Changing a minibinder against a UspA domain protein

The target, a UspA domain protein from Actinomycetes, has this sequence: MAAKRIVVGVDGSEESKRALRWAARQAQLVGAELELITAWDIPVTFGVPVYADDVDLADAARQVLQETVAEVLGERPAVPVRPTVVQGQPARALVEASKDAELLVVGSRGRGGIVGALLGSTSDYCIRHAKCPIVVLHGDRDA

The starting binder, 70 residues long, is: MYIEEKKIGDYNITIKIDDDGNWGLTISSKDNIIIVYFKHDDDDTDEKEVKEIALKKARKFLKQILEQLQ

Structure prediction before any mutation:
């Protein structure tokens, strides 16, 4: 029997942590694996990198993902977890991953969300383009 | 557009299905909102059949999510 897969966007924000916690409970309920996607890219202004020193941006993204997993799921998650670090736009990576996923889970806003908006750019794009059902979590407590 | 509203325990439930079979499920309480969206991508299916399929899917997700919340 092929394993079901739930994809979760993780950017270290509190909303992404709530999304991860919810997704893990759902994965346990339905017997699915989790794929966690964290994206990174080089900050640029008019095609020029902004303060790119010797920092490995992929490694920084990986650390955010690792810290989030440890904080939210602990050292021994109850479901299989596949962490994925991708260079590029987070929303496009999530939509691509949704093509064969059972479910895509995101918070309503992420780390870079617009003040006053209900949905961030990532969740809005995913709602429009996901290839599987998408769950958007919004609130101050665990679902 | 089809709209179904009900209350189960402390949760207010709304299911909305448009004419194209796109559906949304909202489960809300005083502290949390869970919204499930699915955009239908098949234009050849009869409008009535599309709505019935979408409703069945939305109710399936509702049952699963309520089970998690308990």
């Amino acid at each position: 029997m092929a394993a079901k897969r739930i994809v979760v966007g993780v950017d270290g924000s509190e909303e992404s942590k709530r999304a991860l916690r919810w997704a893990a409970r759902q994965a346990q309920l339905v017997g699915a694996e989790l794929e966690l996607i964290t994206a990174w890219d080089i900050p640029v202004t008019f095609g020029v990198p902004v303060y790119a020193d010797d920092v490995d941006l992929a490694d920084a993204a990986r650390q955010v993902l690792q810290e989030t997993v440890a904080e939210v799921l602990g050292e021994r998650p109850a479901v299989p977890v596949r962490p994925t670090v991708v260079q590029g736009q987070p929303a496009r990576a999530l939509v691509e991953a949704s093509k064969d996923a059972e479910l895509l889970v995101v918070g309503s806003r992420g780390r870079g969300g617009i003040v006053g908006a209900l949905l961030g750019s990532t969740s809005d794009y995913c709602i429009r383009h996901a290839k599987c059902p998408i769950v958007v979590l919004h609130g101050d407590r665990d679902a | 557009m089809y709209i179904e509203e009900k209350k189960i325990g402390d949760y207010n439930i709304t299911i909305k299905i448009d004419d194209d079979g796109n559906w949304g499920l909202t489960i809300s309480s005083k502290d949390n909102i869970i919204i499930v969206y699915f955009k239908h991508d098949d234009d050849d299916t009869d409008e009535k059949e599309v709505k019935e399929i979408a409703l069945k899917k939305a109710r399936k997700f509702l049952k699963q999510i309520l089970e998690q919340l308990q």

The site combines a target strand, running from I134 to H138, with nearby helical residues, including W22, R25 and Q26. The binder's fourth strand lies along the target strand, with backbone hydrogen bonds from binder I33, I35 and Y37 to target H138, V136 and I134. Between them, binder I34 and V36 meet target L137 and V135. The binder's helix adds F61, I65 and Q68 to the interface.

All structures and effects here are predicted, and none comes from a binding measurement. Each design is made from the best so far, the baseline, and compared with it. Changes always refer to binder residues.

The first change is I35T, in the pairing strand, where the isoleucine bonds to target V136 through its backbone. The design ranks better and becomes the baseline. Threonine keeps that hydrogen bond and shows no new contact, so the contacts do not explain the gain. Possibly it preserves the beta-branched shape that suits a strand while putting less hydrophobic surface beside target H138.

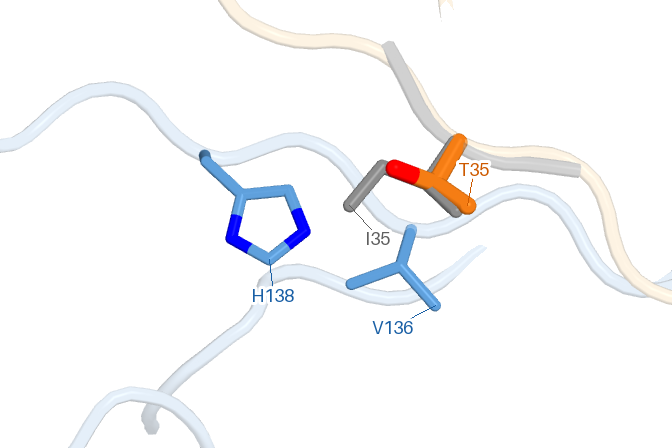
I35T near target V136 and H138, with the old side chain gray, the new one orange and target residues blue. In every panel, a dashed line is a polar contact in that particular model; the discussion ignores those that don't recur across predictions.

Q64L replaces a helix glutamine that hydrogen bonds to target Q26. The ranking is about the same, and Q64 stays. Leucine only grazes target Q26 and V30, while binder N32 picks up a hydrogen bond to target R18. Either the glutamine's bond is worth little or the new contacts offset its loss.

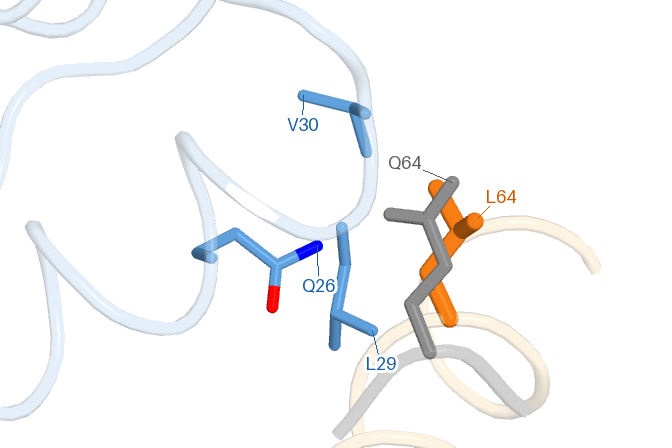
Q64L with target Q26, L29 and V30.

I34F/V36T alters two strand residues that rest against target L137 and V135, respectively. This design ranks far worse and is dropped. The binder can no longer be placed on the target with confidence, so there are no new contacts to interpret. A ring at 34 may be too bulky, or a hydroxyl at 36 may be costly to bury, but the two effects cannot be separated.

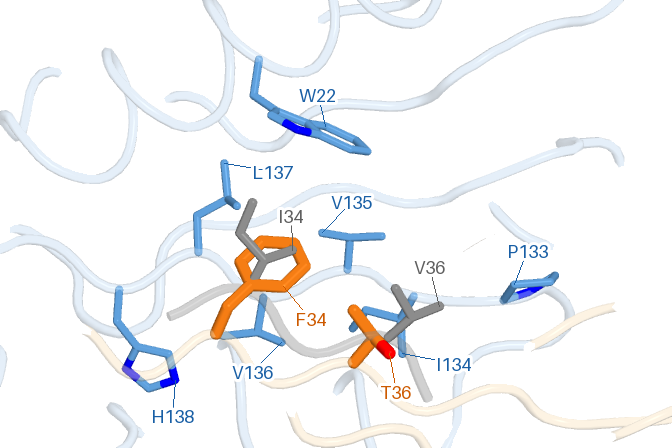
I34F/V36T with target W22 and the stretch from P133 to H138.

In the helix, Q68Y exchanges a glutamine that lies against target W22 and R25 and hydrogen bonds to both, including the W22 backbone, as well as to Q26. The result ranks worse, so Q68 remains. Tyrosine contacts and hydrogen bonds to target R25 and D142 but gives up W22 and Q26. A flexible amide, able to donate and accept hydrogen bonds, probably fits this polar spot more closely than a rigid ring.

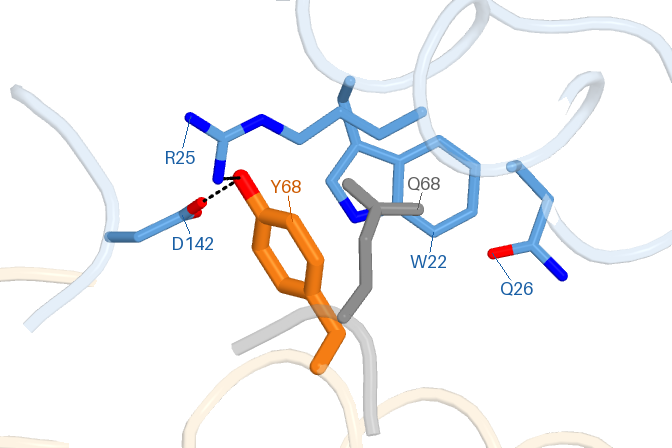
Q68Y with target W22, R25, Q26 and D142.

F61Y adds a hydroxyl to the helix phenylalanine that sits against target L103 and P133. There is no real change in rank, and F61 is retained. Tyrosine touches the same residues, which suggests that the ring sits much as before and the hydroxyl finds no useful partner.

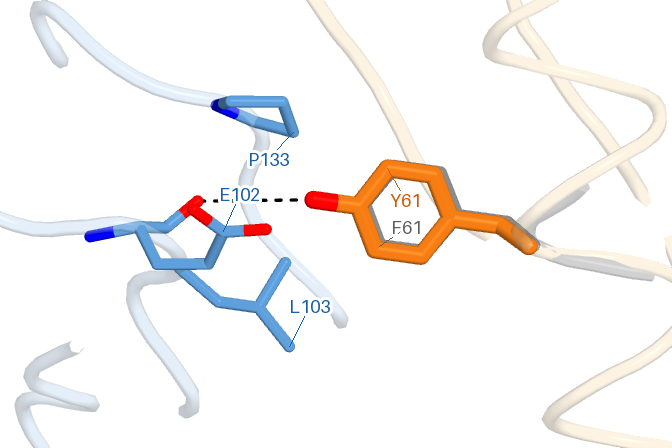
F61Y with target E102, L103 and P133.

N32L falls in the loop leading into the pairing strand, where the asparagine just brushes target R141. The design comes out level with the baseline and is not kept. Leucine makes no lasting contact with the target, so the original touch seems to be dispensable.

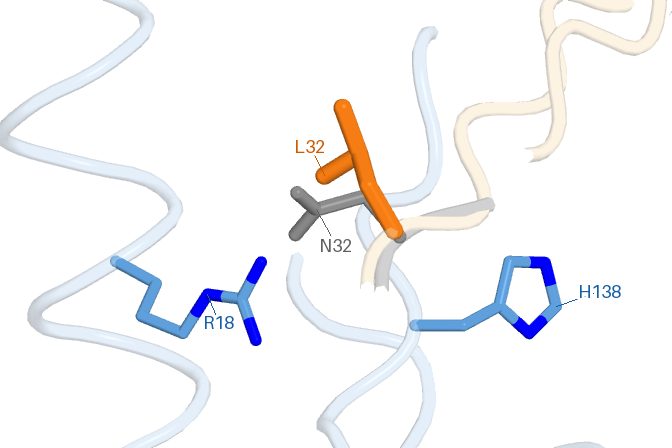
N32L with target R18 and H138.

I33T/F38S changes both ends of the pairing strand. I33 bonds to target H138 through the backbone and lies against H138 and R141, while F38 covers target C132 and P133. The pair ranks better, and both changes enter the baseline. T33 keeps the interactions with H138 but leaves R141, and S38 touches only P133. Binder K39 gains a hydrogen bond to the backbone of target R128. Smaller polar residues may let the strand ends settle more comfortably, though neither change can be credited alone.

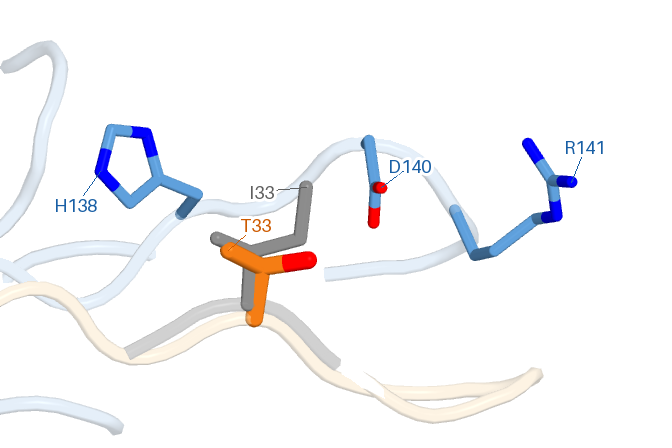
The I33T change with target H138, D140 and R141.

F61Q puts an amide in place of the helix ring that meets target L103 and P133. It ranks better and is carried forward. The glutamine itself makes only a glancing contact with L103, but further along the helix binder Q64 gains a backbone hydrogen bond to target Q26 and a contact with V30, and binder Q68 bonds to the W22 backbone. Since tyrosine was neutral here, losing the ring probably matters more than adding a polar group, perhaps because it lets the helix seat more closely.

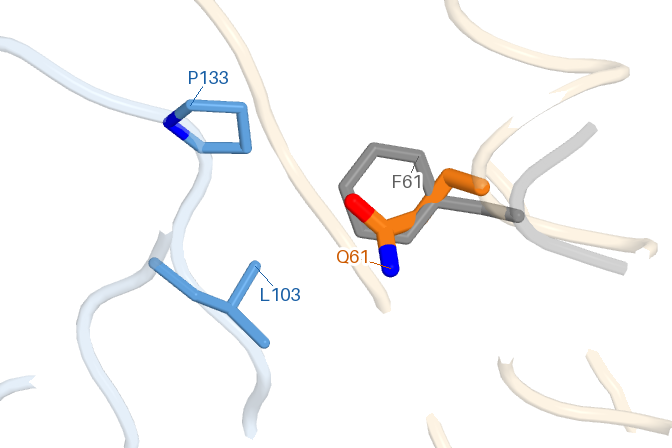
F61Q with target L103 and P133.

K16E reverses a charge on the binder's second strand, at a residue with no persistent target contact. The ranking holds steady, and K16 stays. Glutamate is also clear of the target, which likely explains the indifference. Binder Q64 loses its contact with target V30 at no evident cost.

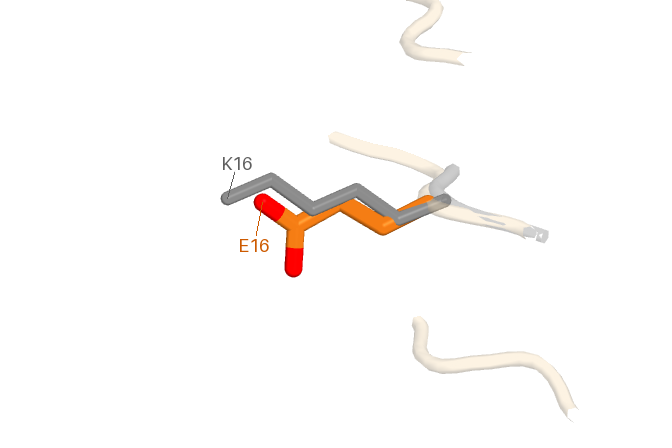
K16E, with no target residue near enough to be drawn.

N32F/T35H places two rings near the end of the target strand. N32 skims target R141, while T35, in the current baseline, pairs with the V136 backbone and both touches and hydrogen bonds to H138. The design ranks about the same and is set aside. F32 lies against target G139 and R141, and H35 keeps the backbone pairing and the H138 contact without the bond to H138. Binder K39 and L69 reach target R128 and R141, respectively, while T33 loses its packing with H138. These gains and losses may simply cancel.

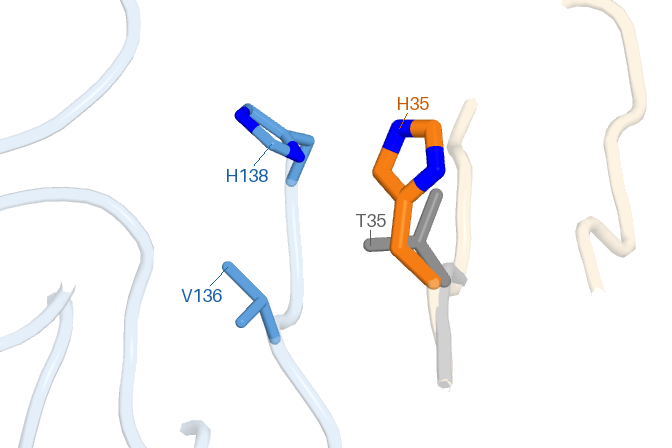
The T35H change with target V136 and H138.

T33S removes a methyl group from the strand residue that pairs with target H138 and leans against it. The rank is essentially unchanged, and T33 is retained. Serine holds the backbone bond, but neither it nor binder T35 now nestles against H138, and the T35 bond to H138 goes too. The backbone pairing appears to matter more here than the side-chain contacts.

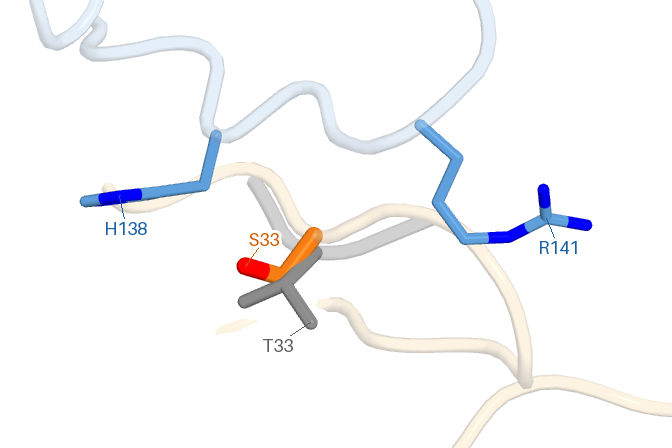
T33S with target H138 and R141.

S28E adds a negative charge to the binder's third strand, where the serine has no regular contact with the target. This design ties with the baseline and is not adopted. The glutamate finds no target partner either, consistent with a position outside the interface.

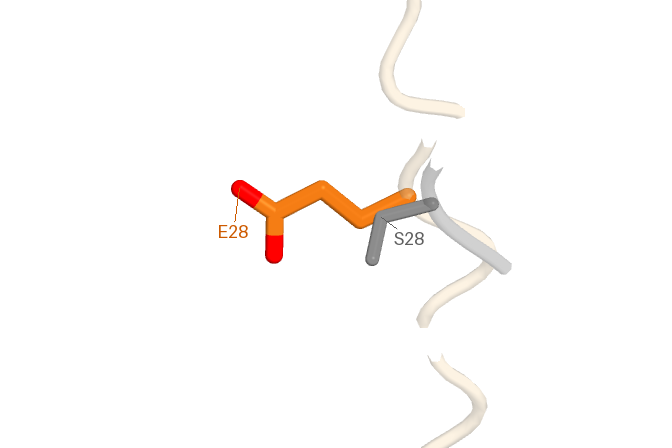
S28E, with no target residue within drawing range.

I65M/Q68Y changes two helix residues around target W22. I65 rests on the tryptophan, and Q68 hydrogen bonds to W22 and Q26 while touching W22, R25 and L29. The combination ranks far worse and is discarded. M65 and Y68 touch the same residues as before, apart from Q26, but the glutamine's hydrogen bonds are gone. The strand suffers too: binder I34 loses target L137 and T35 loses H138, although K39 gains a contact with R128. Q68Y already ranked worse by itself on an earlier baseline, so it probably contributes, while the methionine's share is unknown.

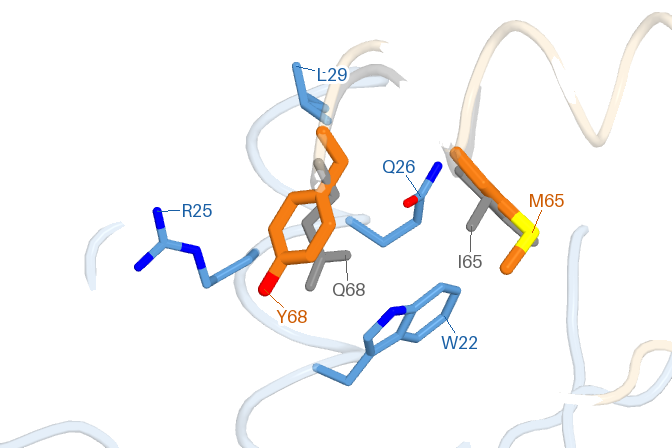
I65M/Q68Y with target W22, R25, Q26 and L29.

S29G strips the side chain from a loop residue that stays clear of the target. It ranks neither better nor worse, and S29 remains. Glycine is equally out of contact, and the loop seems to tolerate the extra flexibility.

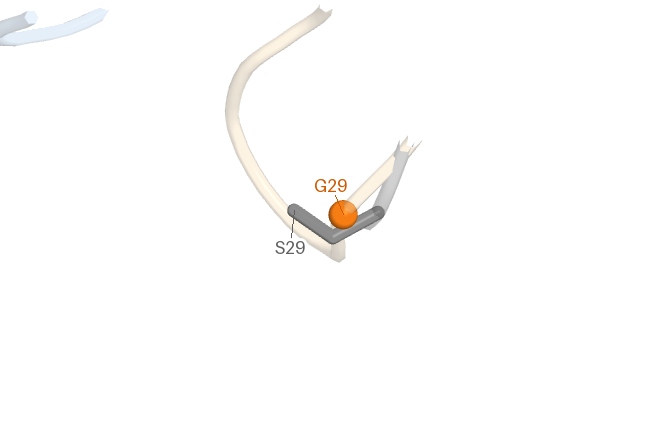
S29G, with no target residue close enough to show.

V36I/K39S enlarges the strand valine that meets target V135 and shortens a loop lysine that lightly touches target I127 and R128. The design ranks far worse, leaving the baseline as it is. I36 still meets V135, but S39 falls out of contact. Binder T35 loses its packing with target H138, and Q64 loses both its backbone bond to Q26 and its contact with V30. An extra carbon at 36 could wedge the partners apart, although the loss of the lysine may also count.

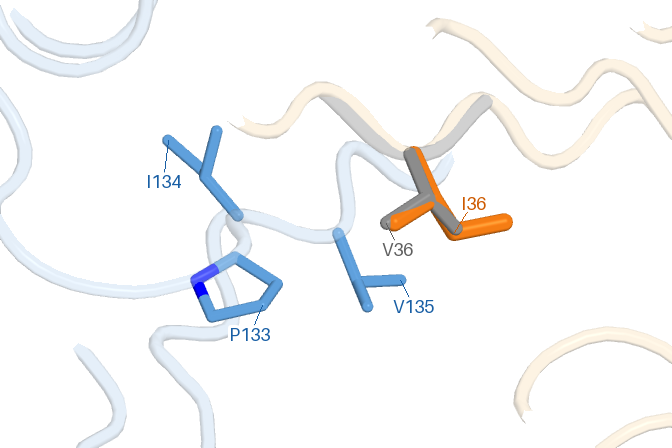
The V36I change with target P133, I134 and V135.

T33N swaps in an amide at the threonine that contacts target H138 and pairs with its backbone. The ranking does not shift appreciably, so T33 stays. Asparagine preserves both interactions. With threonine, serine and asparagine all comparable, this position seems to accept a range of small polar side chains.

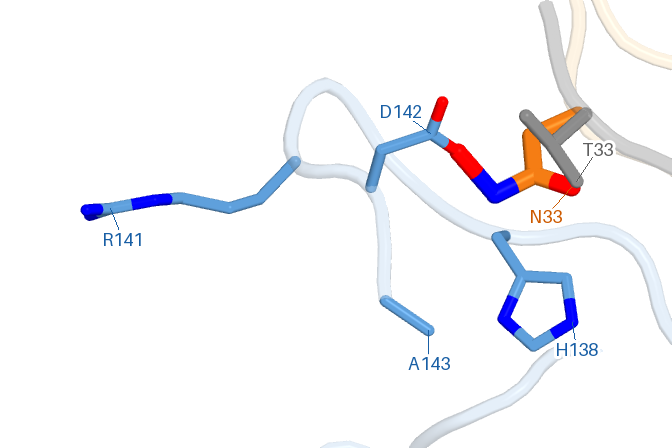
T33N with target H138, R141, D142 and A143.

V36L changes only the strand valine that lies against target V135. It ranks far worse and is rejected. Leucine still reaches V135, but binder I34 loses target L137, T35 no longer rests against H138, and Q64 loses its backbone bond to Q26. Here the cost belongs to position 36 alone. Leucine is longer and lacks valine's beta branch, and it probably disturbs the fit of both strand and helix. Together with the designs carrying isoleucine and threonine, this suggests a snug, nonpolar space matched to valine.

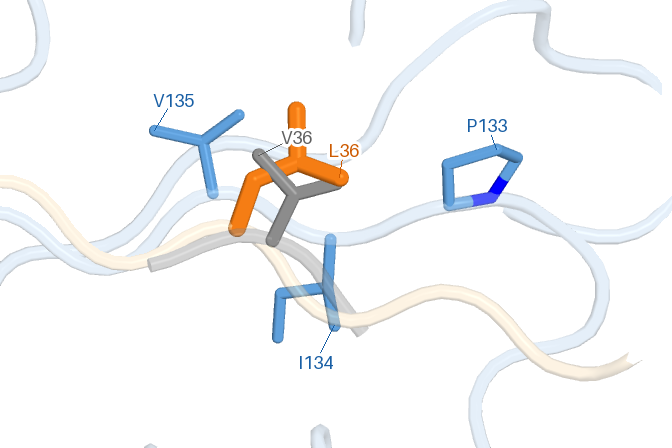
V36L with target P133, I134 and V135.

W23L/K30D changes a tryptophan in the binder's third strand and a loop lysine, neither in sustained contact with the target. The pair ranks far worse and is not kept. The new residues also stay off the target, yet binder T35 loses its packing with target H138, S38 loses P133, and Q64 loses its backbone bond to Q26. The effect is presumably indirect. The tryptophan may support the binder's fold, or the charge reversal may unsettle the loop, and this design cannot tell which.

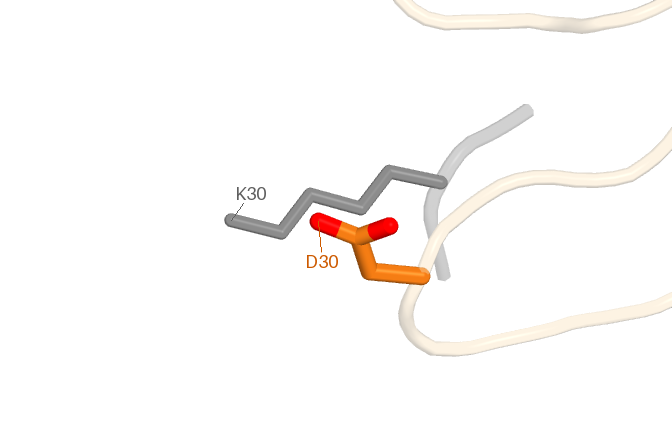
The K30D change, with no target residue near enough to appear.

The best design is the baseline established by F61Q, carrying I33T/I35T/F38S/F61Q. It ranks far better than the start, and its interface is predicted with confidence. Its sequence is: MYIEEKKIGDYNITIKIDDDGNWGLTISSKDNTITVYSKHDDDDTDEKEVKEIALKKARKQLKQILEQLQ

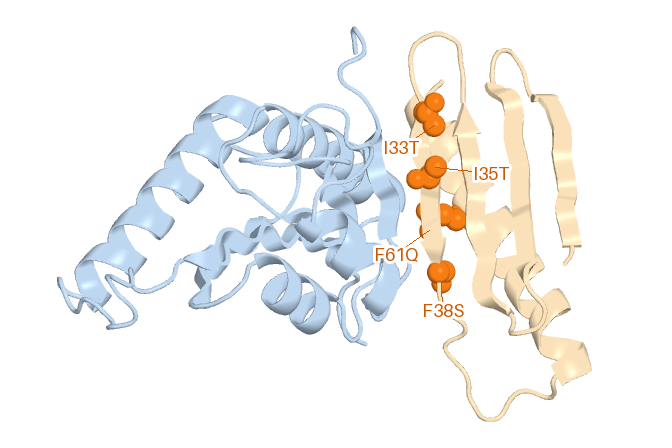
The final complex, with the target pale blue, the binder pale orange and the side chains that differ from the start as orange spheres.

For this target, the predictions favor a binder strand paired through the backbone at positions 33, 35 and 37 with target H138, V136 and I134. Nonpolar side chains carry the packing: I34 against target W22 and L137, V36 against V135, and Y37 against I127, I134 and V136, though Y37 was never varied. Valine at 36 looks especially important. Beside target H138, the favored residues are threonine at 35 and a small polar one at 33, and serine is enough at 38.

On the helix, the predictions favor glutamine over an aromatic ring at 61, and glutamine at 68 to hydrogen bond with target W22 and Q26. I65 supplies a nonpolar contact with W22, while 64 seems more tolerant, as do 16, 28, 29 and 32. They argue against leucine at 36 and tyrosine at 68, and for caution with any other change at 34 or 36, or with replacing W23 and K30 together, even though those two lie off the interface.